The target is an RNA polymerase sigma factor from the Terrabacteria group.

Target sequence: MSRSEDANARLTELALHARRGDPHAMESFIRESQHDVWRFVAHLSGPHLADDLTQETFLRAFRSVRRFNARSSARTWLLTIARRVVVDQIRYERSRPRTAHATPANEPTSRDTGFENVVELNLLLQDLDPERREALILTQVLGLPYAEAAHVTGCPVGTIRSRVARARDQLLTTRSHTDEETG

Starting minibinder sequence: MIKKFNEYTDEDFKEENNFLGFLIKDVLSIKMLERLLKRLRKRPKTKYTKYLIKIVEEVLEEKKKQ

Structure prediction before any mutation:
């Protein structure tokens, strides 16, 4: 069993114990899964919202963990919650005046550069269709198998495969257009 | 005990670094690489930023020979 599969099995075990009311299991579950949640929401909603959206994800997970049934892995279950948090955030942003939306954070960046690679990927992928970007992030950055990404997004596996393929095509098409002036 | 973004380290983003490396080597145009290089050069020079600058410069050199 790969180390990733071991970690997924452990998260599911922790979620089942947390479902039974074990607070130590809940604490360990949060500690061991928050990196996946933070990266997912940061890539989709930007890193400056990621702390808040991560916190919201775990508040919802805590309220619903007693209903976790292990028909999916706990990682997949948790990322489904995180996706709902992102979708709700997008709907909230669309209902606000556009001037309030036009002020991305001007706050100082962290001295550590790992956060900045998320910023770079946001910039490089910003013109990709959102669903194609989501499929890329789930499969190519978070490393989910296509079947698990399909579960998180609520679409067939073939749709995930198509979105990833079209995301790569869209990136290559953008490269062709920007290269036309290069000698 | 939920971490804030400033409590993550460069090791926590190795997959992002790998994916960015793929884009640099196989996807990004000369113009996109030049814009990325300008942004990287404005950042604090951590080992990860220095490594990315090195890769971008090497790829630009290779692409400009063609």
């Amino acid at each position: 069993m790969s180390r990733s599969e071991d970690a997924n099995a452990r998260l599911t075990e922790l979620a089942l114990h947390a479902r039974r009311g074990d607070p130590h299991a809940m604490e360990s579950f949060i500690r061991e899964s928050q990196h996946d949640v933070w990266r997912f929401v940061a890539h989709l909603s930007g890193p400056h919202l990621a702390d808040d959206l991560t916190q919201e994800t775990f508040l919802r997970a805590f309220r619903s963990v007693r209903r976790f049934n292990a028909r999916s892995s706990a990682r997949t279950w948790l990322l489904t919650i995180a996706r709902r948090v992102v979708v709700d955030q997008i709907r909230y942003e669309r209902s606000r005046p556009r001037t309030a939306h036009a002020t991305p954070a001007n706050e100082p960046t962290s001295r550590d550069t790992g956060f900045e690679n998320v910023v770079e990927l946001n910039l490089l992928l910003q013109d990709l269709d959102p669903e194609r970007r989501e499929a890329l992030i789930l499969t190519q950055v978070l490393g989910l198998p296509y079947a698990e990404a399909a579960h998180v997004t609520g679409c067939p596996v073939g749709t995930i495969r198509s979105r990833v393929a079209r995301a790569r095509d869209q990136l290559l098409t953008t490269r062709s257009h920007t290269d036309e002036e290069t000698g | 005990m939920i971490k804030k973004f400033n409590e993550y380290t460069d090791e926590d983003f190795k997959e992002e670094n790998n994916f960015l490396g793929f884009l640099i080597k196989d996807v990004l145009s000369i113009k996109m690489l030049e814009r990325l290089l300008k942004r990287l050069r404005k950042r604090p020079k951590t080992k990860y930023t220095k490594y990315l600058i090195k890769i971008v410069e090497e790829v630009l050199e290779e692409k400009k020979k063609q």

All structures and outcomes here are computed rather than measured, so real binding may differ.

We begin with I2F+M32E. The binder's loop residue I2 rests against the target's Q55 and F58, while M32, in its second helix, grazes target L124. Is this pair likely to strengthen binding?

Prediction: Yes, likely by a lot. F2 keeps those neighbors and adds target I30, and E32 forms a salt bridge with target R175, although binder K3 and K4 lose some packing. The larger ring and the charge pairing could each help, and both enter the running best.

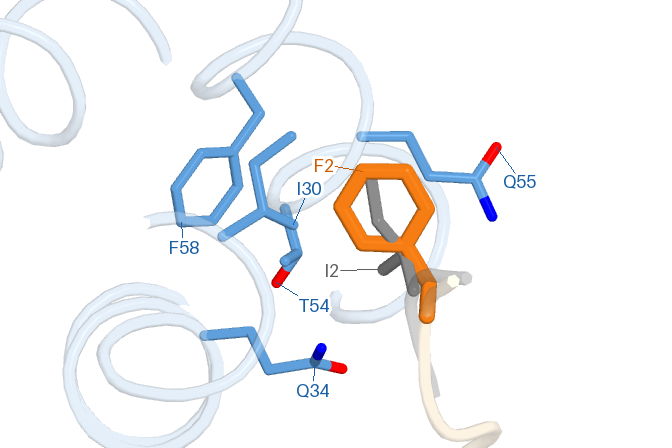
I2F near target I30, Q55 and F58, with the old side chain gray, the new one orange and target residues blue. Throughout, dashed lines are the polar contacts of just the one model drawn; a bond that most other predictions lack is treated as absent in the text.

Binder P44, in a loop, only brushes target T113. Would P44K be a gain or a loss for binding?

Prediction: Neither one. The lysine just skims target D112, apparently too little for the opposite charges to matter. P44 stays.

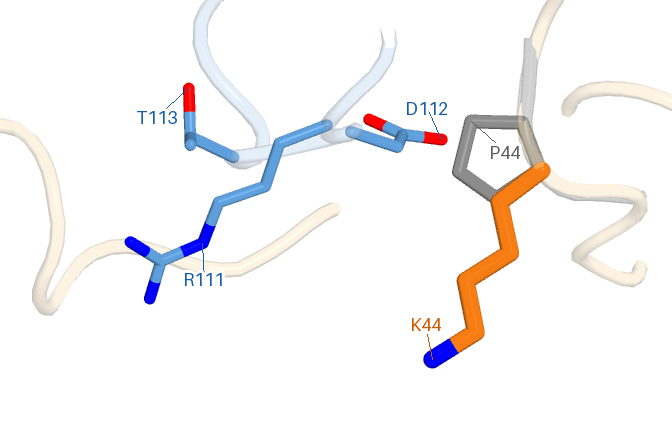
P44K beside target R111, D112 and T113.

Binder F2 meets target I30, Q55 and F58, while the binder's terminal Q66 has no lasting partner. Does F2T+Q66H leave affinity intact?

Prediction: No, affinity is expected to drop. T2 touches target T54 and F58 but misses I30 and Q55, and H66 remains free. Losing the ring is a plausible cause, though this round cannot separate the replacements. Neither is kept.

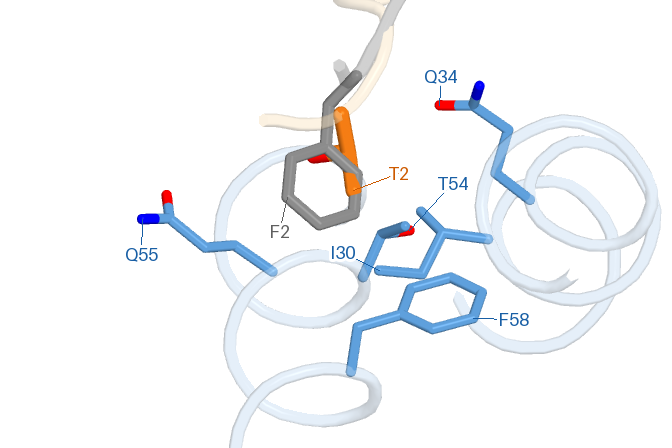
F2T among target I30, T54, Q55 and F58.

The binder's loop residue Y8 leans on target H35 and W38. What's Y8W likely to do to binding?

Prediction: Likely diminish it sharply. W8 adds target Q34, but binder D12 stops packing against target H35. The bulkier ring may unsettle its neighbors, and Y8 stays.

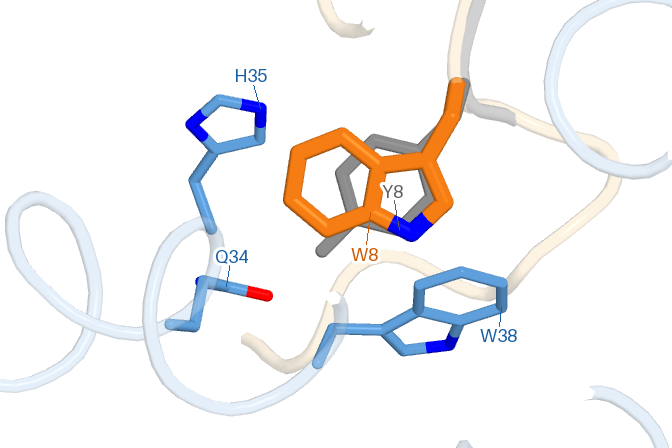
Y8W beside target Q34, H35 and W38.

Now take Y8W+F13W. Y8 lies against target H35 and W38, and F13, in the binder's first helix, against target W38, R39, G114, F115 and V118. Is the pair likely to strengthen binding?

Prediction: No, it probably weakens it greatly, and both are discarded. The binder cannot be placed reliably, so its contacts are unknown. Since Y8W alone is already costly, we cannot judge F13W.

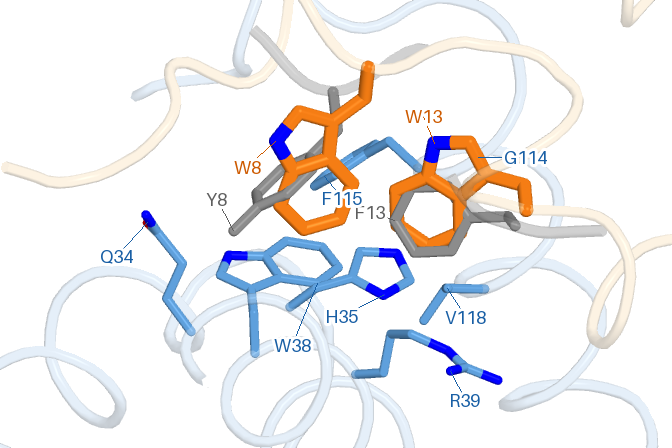
Y8W+F13W with target H35, W38, R39 and F115.

Binder K3, in the opening loop, makes a backbone hydrogen bond with target Q34, and D10, in the first helix, hydrogen bonds to the backbone of target G114. Would K3S+D10N be a gain or a loss?

Prediction: A large loss, with no dependable binding geometry. Neutral asparagine may hold the target backbone less well than aspartate, but K3S could also be responsible. Neither is kept.

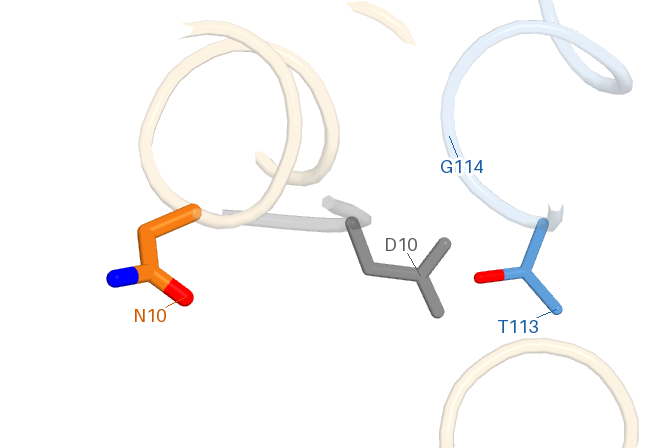
D10N laid onto the earlier design's pose, near target T113 and G114.

Y48, in the binder's third helix, makes no consistent contact with the target. Does Y48F leave affinity intact?

Prediction: No, modelled affinity drops. F48 also stays clear of the target, so the contacts do not explain why removing the hydroxyl matters. Y48 remains.

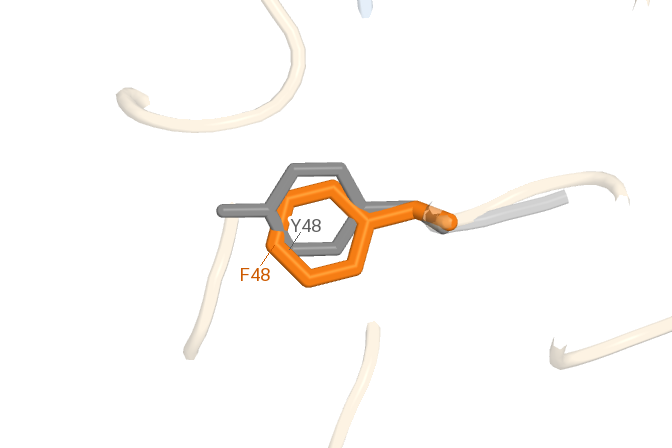
Y48F, with no target residue close enough to draw.

L20, in the binder's first helix, nestles against target N117, E120 and L121. What's L20M likely to do to binding?

Prediction: Likely diminish it greatly. M20 exchanges target N117 for L124, and binder F5 loses its packing against target D51. Branched leucine, which is retained, may fit here better than flexible methionine.

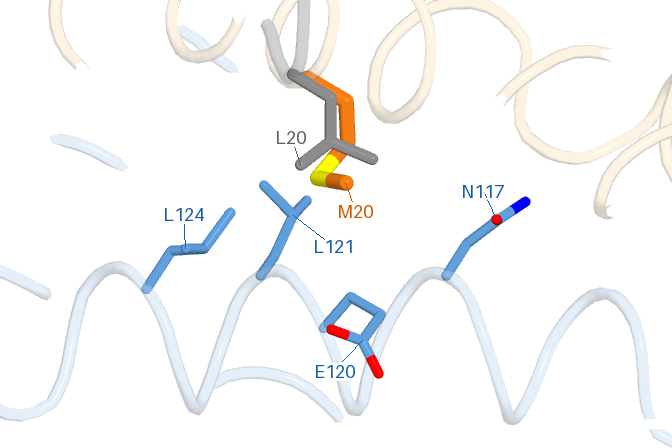
L20M among target N117, E120, L121 and L124.

On the same helix, binder E15 forms a salt bridge with target R39. Is E15N likely to strengthen binding?

Prediction: No, it probably weakens it severely, and the binder's placement becomes uncertain. Asparagine is shorter and uncharged, so losing the salt bridge is the likely reason. E15 stays.

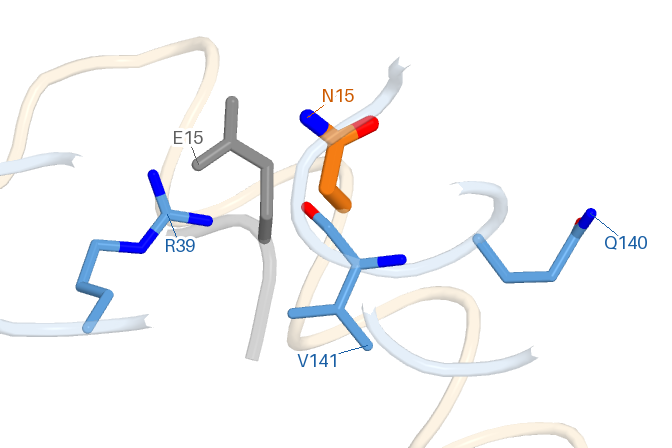
E15N overlaid on the earlier design's pose, near target R39, Q140 and V141.

Binder F2 contacts target I30, Q55 and F58, while V27, ending the first helix, contacts target L171, L172 and R175. Would F2M+V27A be a gain or a loss?

Prediction: A large loss. M2 keeps the ring's partners and adds target Q34, but A27 reaches only target L171, and binder M1 loses its backbone hydrogen bond to Q34. Alanine may be too small, though either replacement could be at fault. Both are dropped.

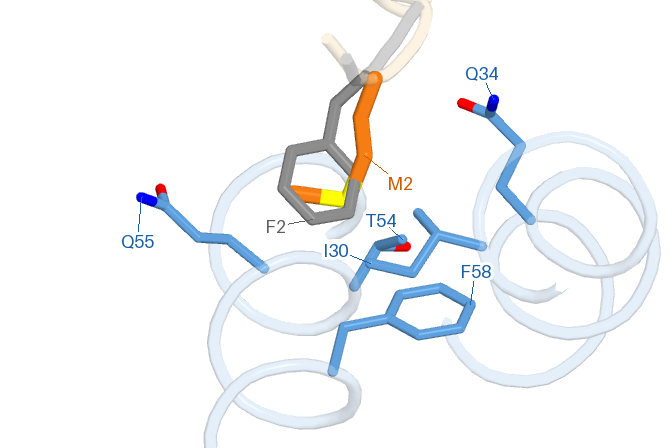
F2M among target I30, Q34, Q55 and F58.

K64, in the binder's third helix, has no regular partner on the target. Does K64E leave affinity intact?

Prediction: Yes, computed affinity is about the same. E64 finds no lasting partner either, which may be why the charge reversal is tolerated. The running best keeps K64.

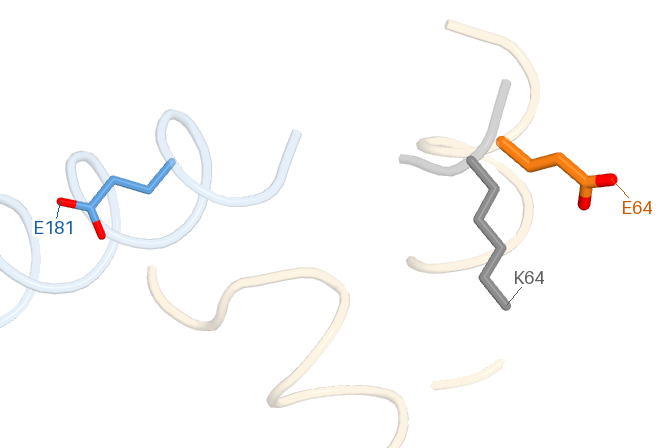
K64E with target E181.

Binder E16, in the first helix, forms a salt bridge with target R39, hydrogen bonds to H43 and touches L121 and V141. Binder E32 pairs with target R175. What's E16P+E32T likely to do to binding?

Prediction: Likely diminish it greatly, leaving no trustworthy model of the complex. Both replacements remove an acid facing an arginine, and proline may also distort the helix. Their shares are unknown, and neither is kept.

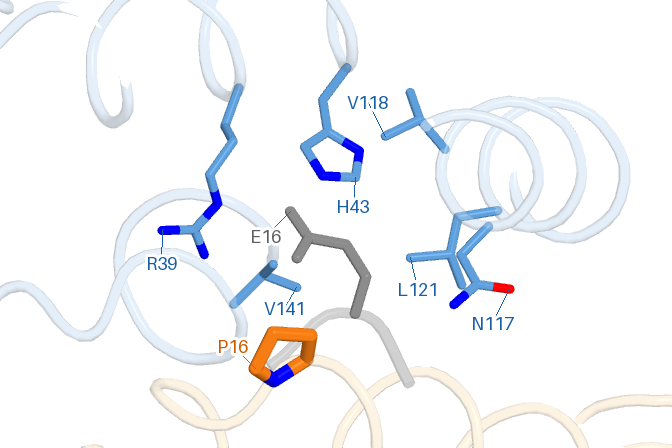
E16P overlaid on the earlier design's pose, near target R39, H43, L121 and V141.

F19, in the binder's first helix, occupies a mostly nonpolar patch of target L121, L136, Q140 and V141. Is F19M likely to strengthen binding?

Prediction: Yes, likely, and it joins the running best. M19 touches the same residues, but the binder shifts. Its F5 gains packing with target Q34 and a backbone hydrogen bond with H35, and its N6 meets target W38. Meanwhile, binder F2 leaves target I30 and F58, and binder M1 loses its bond to Q34. Methionine's flexibility may allow a better overall seating.

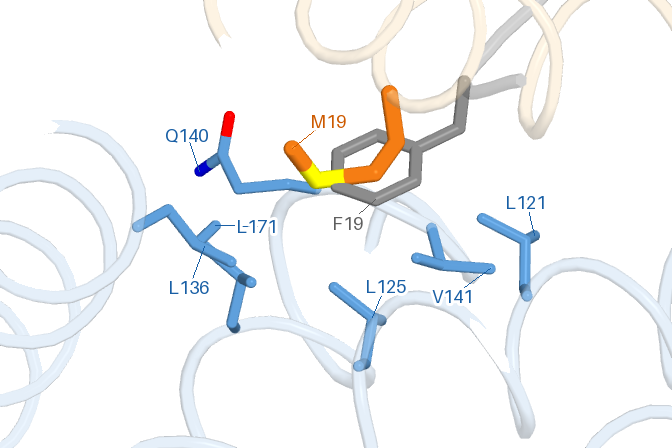
F19M among target L121, L136, Q140 and V141.

In this running best, the binder's loop residue P44 lightly brushes target E116. Would P44K now be a gain or a loss?

Prediction: A large loss, so P44 stays. K44 has no stable contact. Binder F2 returns to target I30 and F58, while binder F5 loses its bond to target H35 and binder N6 leaves target W38. A replacement that was neutral now hurts, perhaps because the shifted arrangement depends on proline's rigidity.

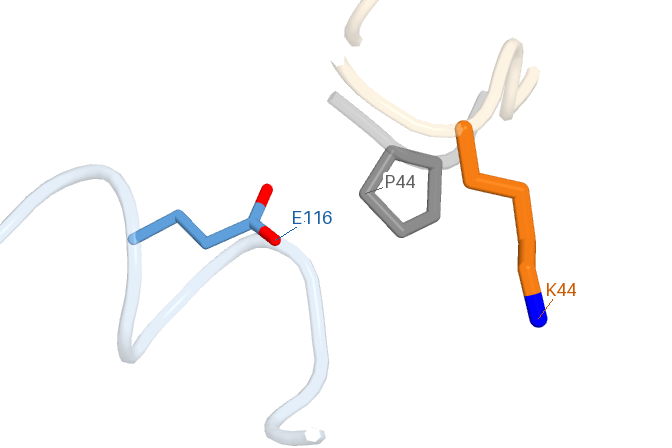
P44K beside target E116.

Neither Y48 nor I55, both in the binder's third helix, steadily touches the target. Does Y48F+I55L leave affinity intact?

Prediction: No, expected affinity drops steeply, and the pair is rejected. F48 reaches target T113 and L55 stays off the interface, but the binder moves, giving up the recently gained contacts of its F5 and N6. Altered packing within the binder is one possibility. Y48F alone hurt an earlier design, but its share here is unknown.

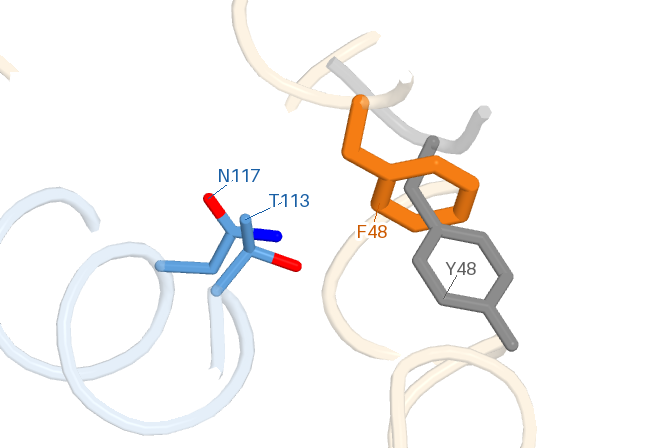
Y48F near target T113 and N117.

Binder F22, in the first helix, lies against target R168 and L172, and L36, in the second, against target E120. What's F22W+L36V likely to do to binding?

Prediction: Likely diminish it sharply. W22 trades target R168 for L171, and V36 adds target L124, yet binder F5 and N6 lose the same contacts again. Changing side chain sizes may disturb how the helices sit. Neither replacement is kept.

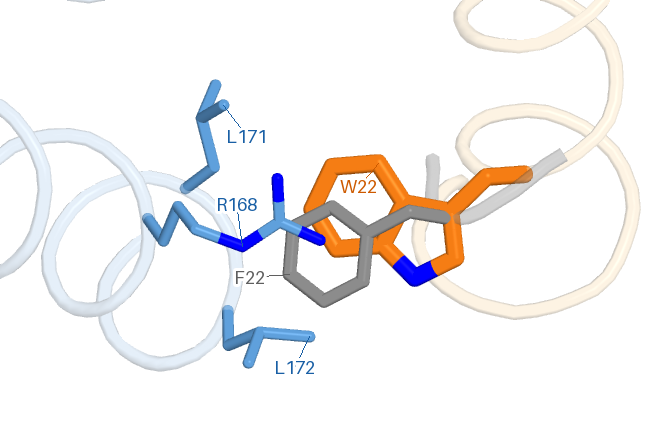
F22W among target R168, L171 and L172.

Consider binder L36 by itself, resting on target E120. Is L36V likely to strengthen binding?

Prediction: No, it probably weakens it greatly, and L36 stays. V36 still touches E120 and binder M1 gains contacts, but those of binder F5 and N6 are again lost. Valine is shorter and less suited to helices, which may matter here. It could account for the previous round's loss, leaving F22W unresolved.

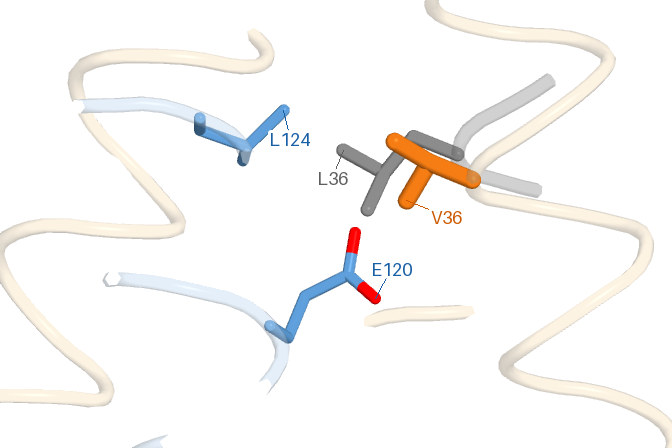
L36V beside target E120 and L124.

The overall best carries I2F+F19M+M32E. Its interface is modelled with confidence, and it is predicted to bind far better than the starting design.

Final sequence: MFKKFNEYTDEDFKEENNMLGFLIKDVLSIKELERLLKRLRKRPKTKYTKYLIKIVEEVLEEKKKQ

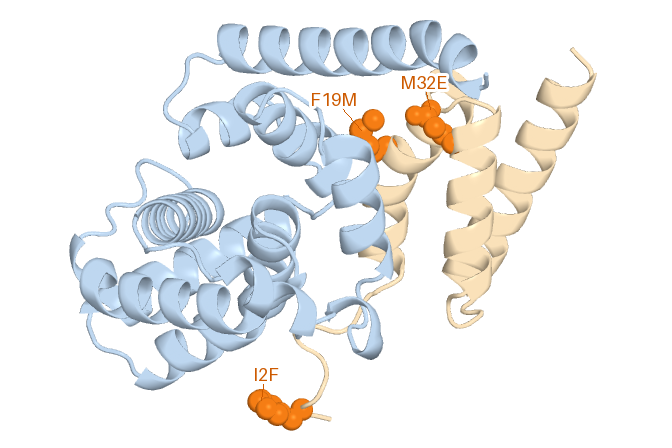
The final complex, with the target pale blue, the binder pale orange and the side chains of I2F+F19M+M32E as orange spheres.

So what does this target want? The predictions favor a first helix with acidic side chains followed by nonpolar ones. Binder D12, E15 and E16 pair with target R39, with further links to target R3, H35 and H43. Binder M19, L20, F22, L23 and V27 cover the target's leucine-rich surface, including L121, L124, L136, L171 and L172. Methionine is preferred to phenylalanine at 19, but leucine to methionine at 20.

Around that helix, the models favor binder F5, N6 and Y8 along the target patch containing W38 and F115, and binder L36 and R39 against target E120. Phenylalanine at 2 and glutamate at 32 help as a pair, although neither is a steady contact in the final complex.

The predictions argue against neutralizing binder E15 with asparagine, enlarging Y8 to tryptophan or shortening L36 to valine. They also favor keeping binder P44 and Y48, since even residues with little target contact can affect predicted binding.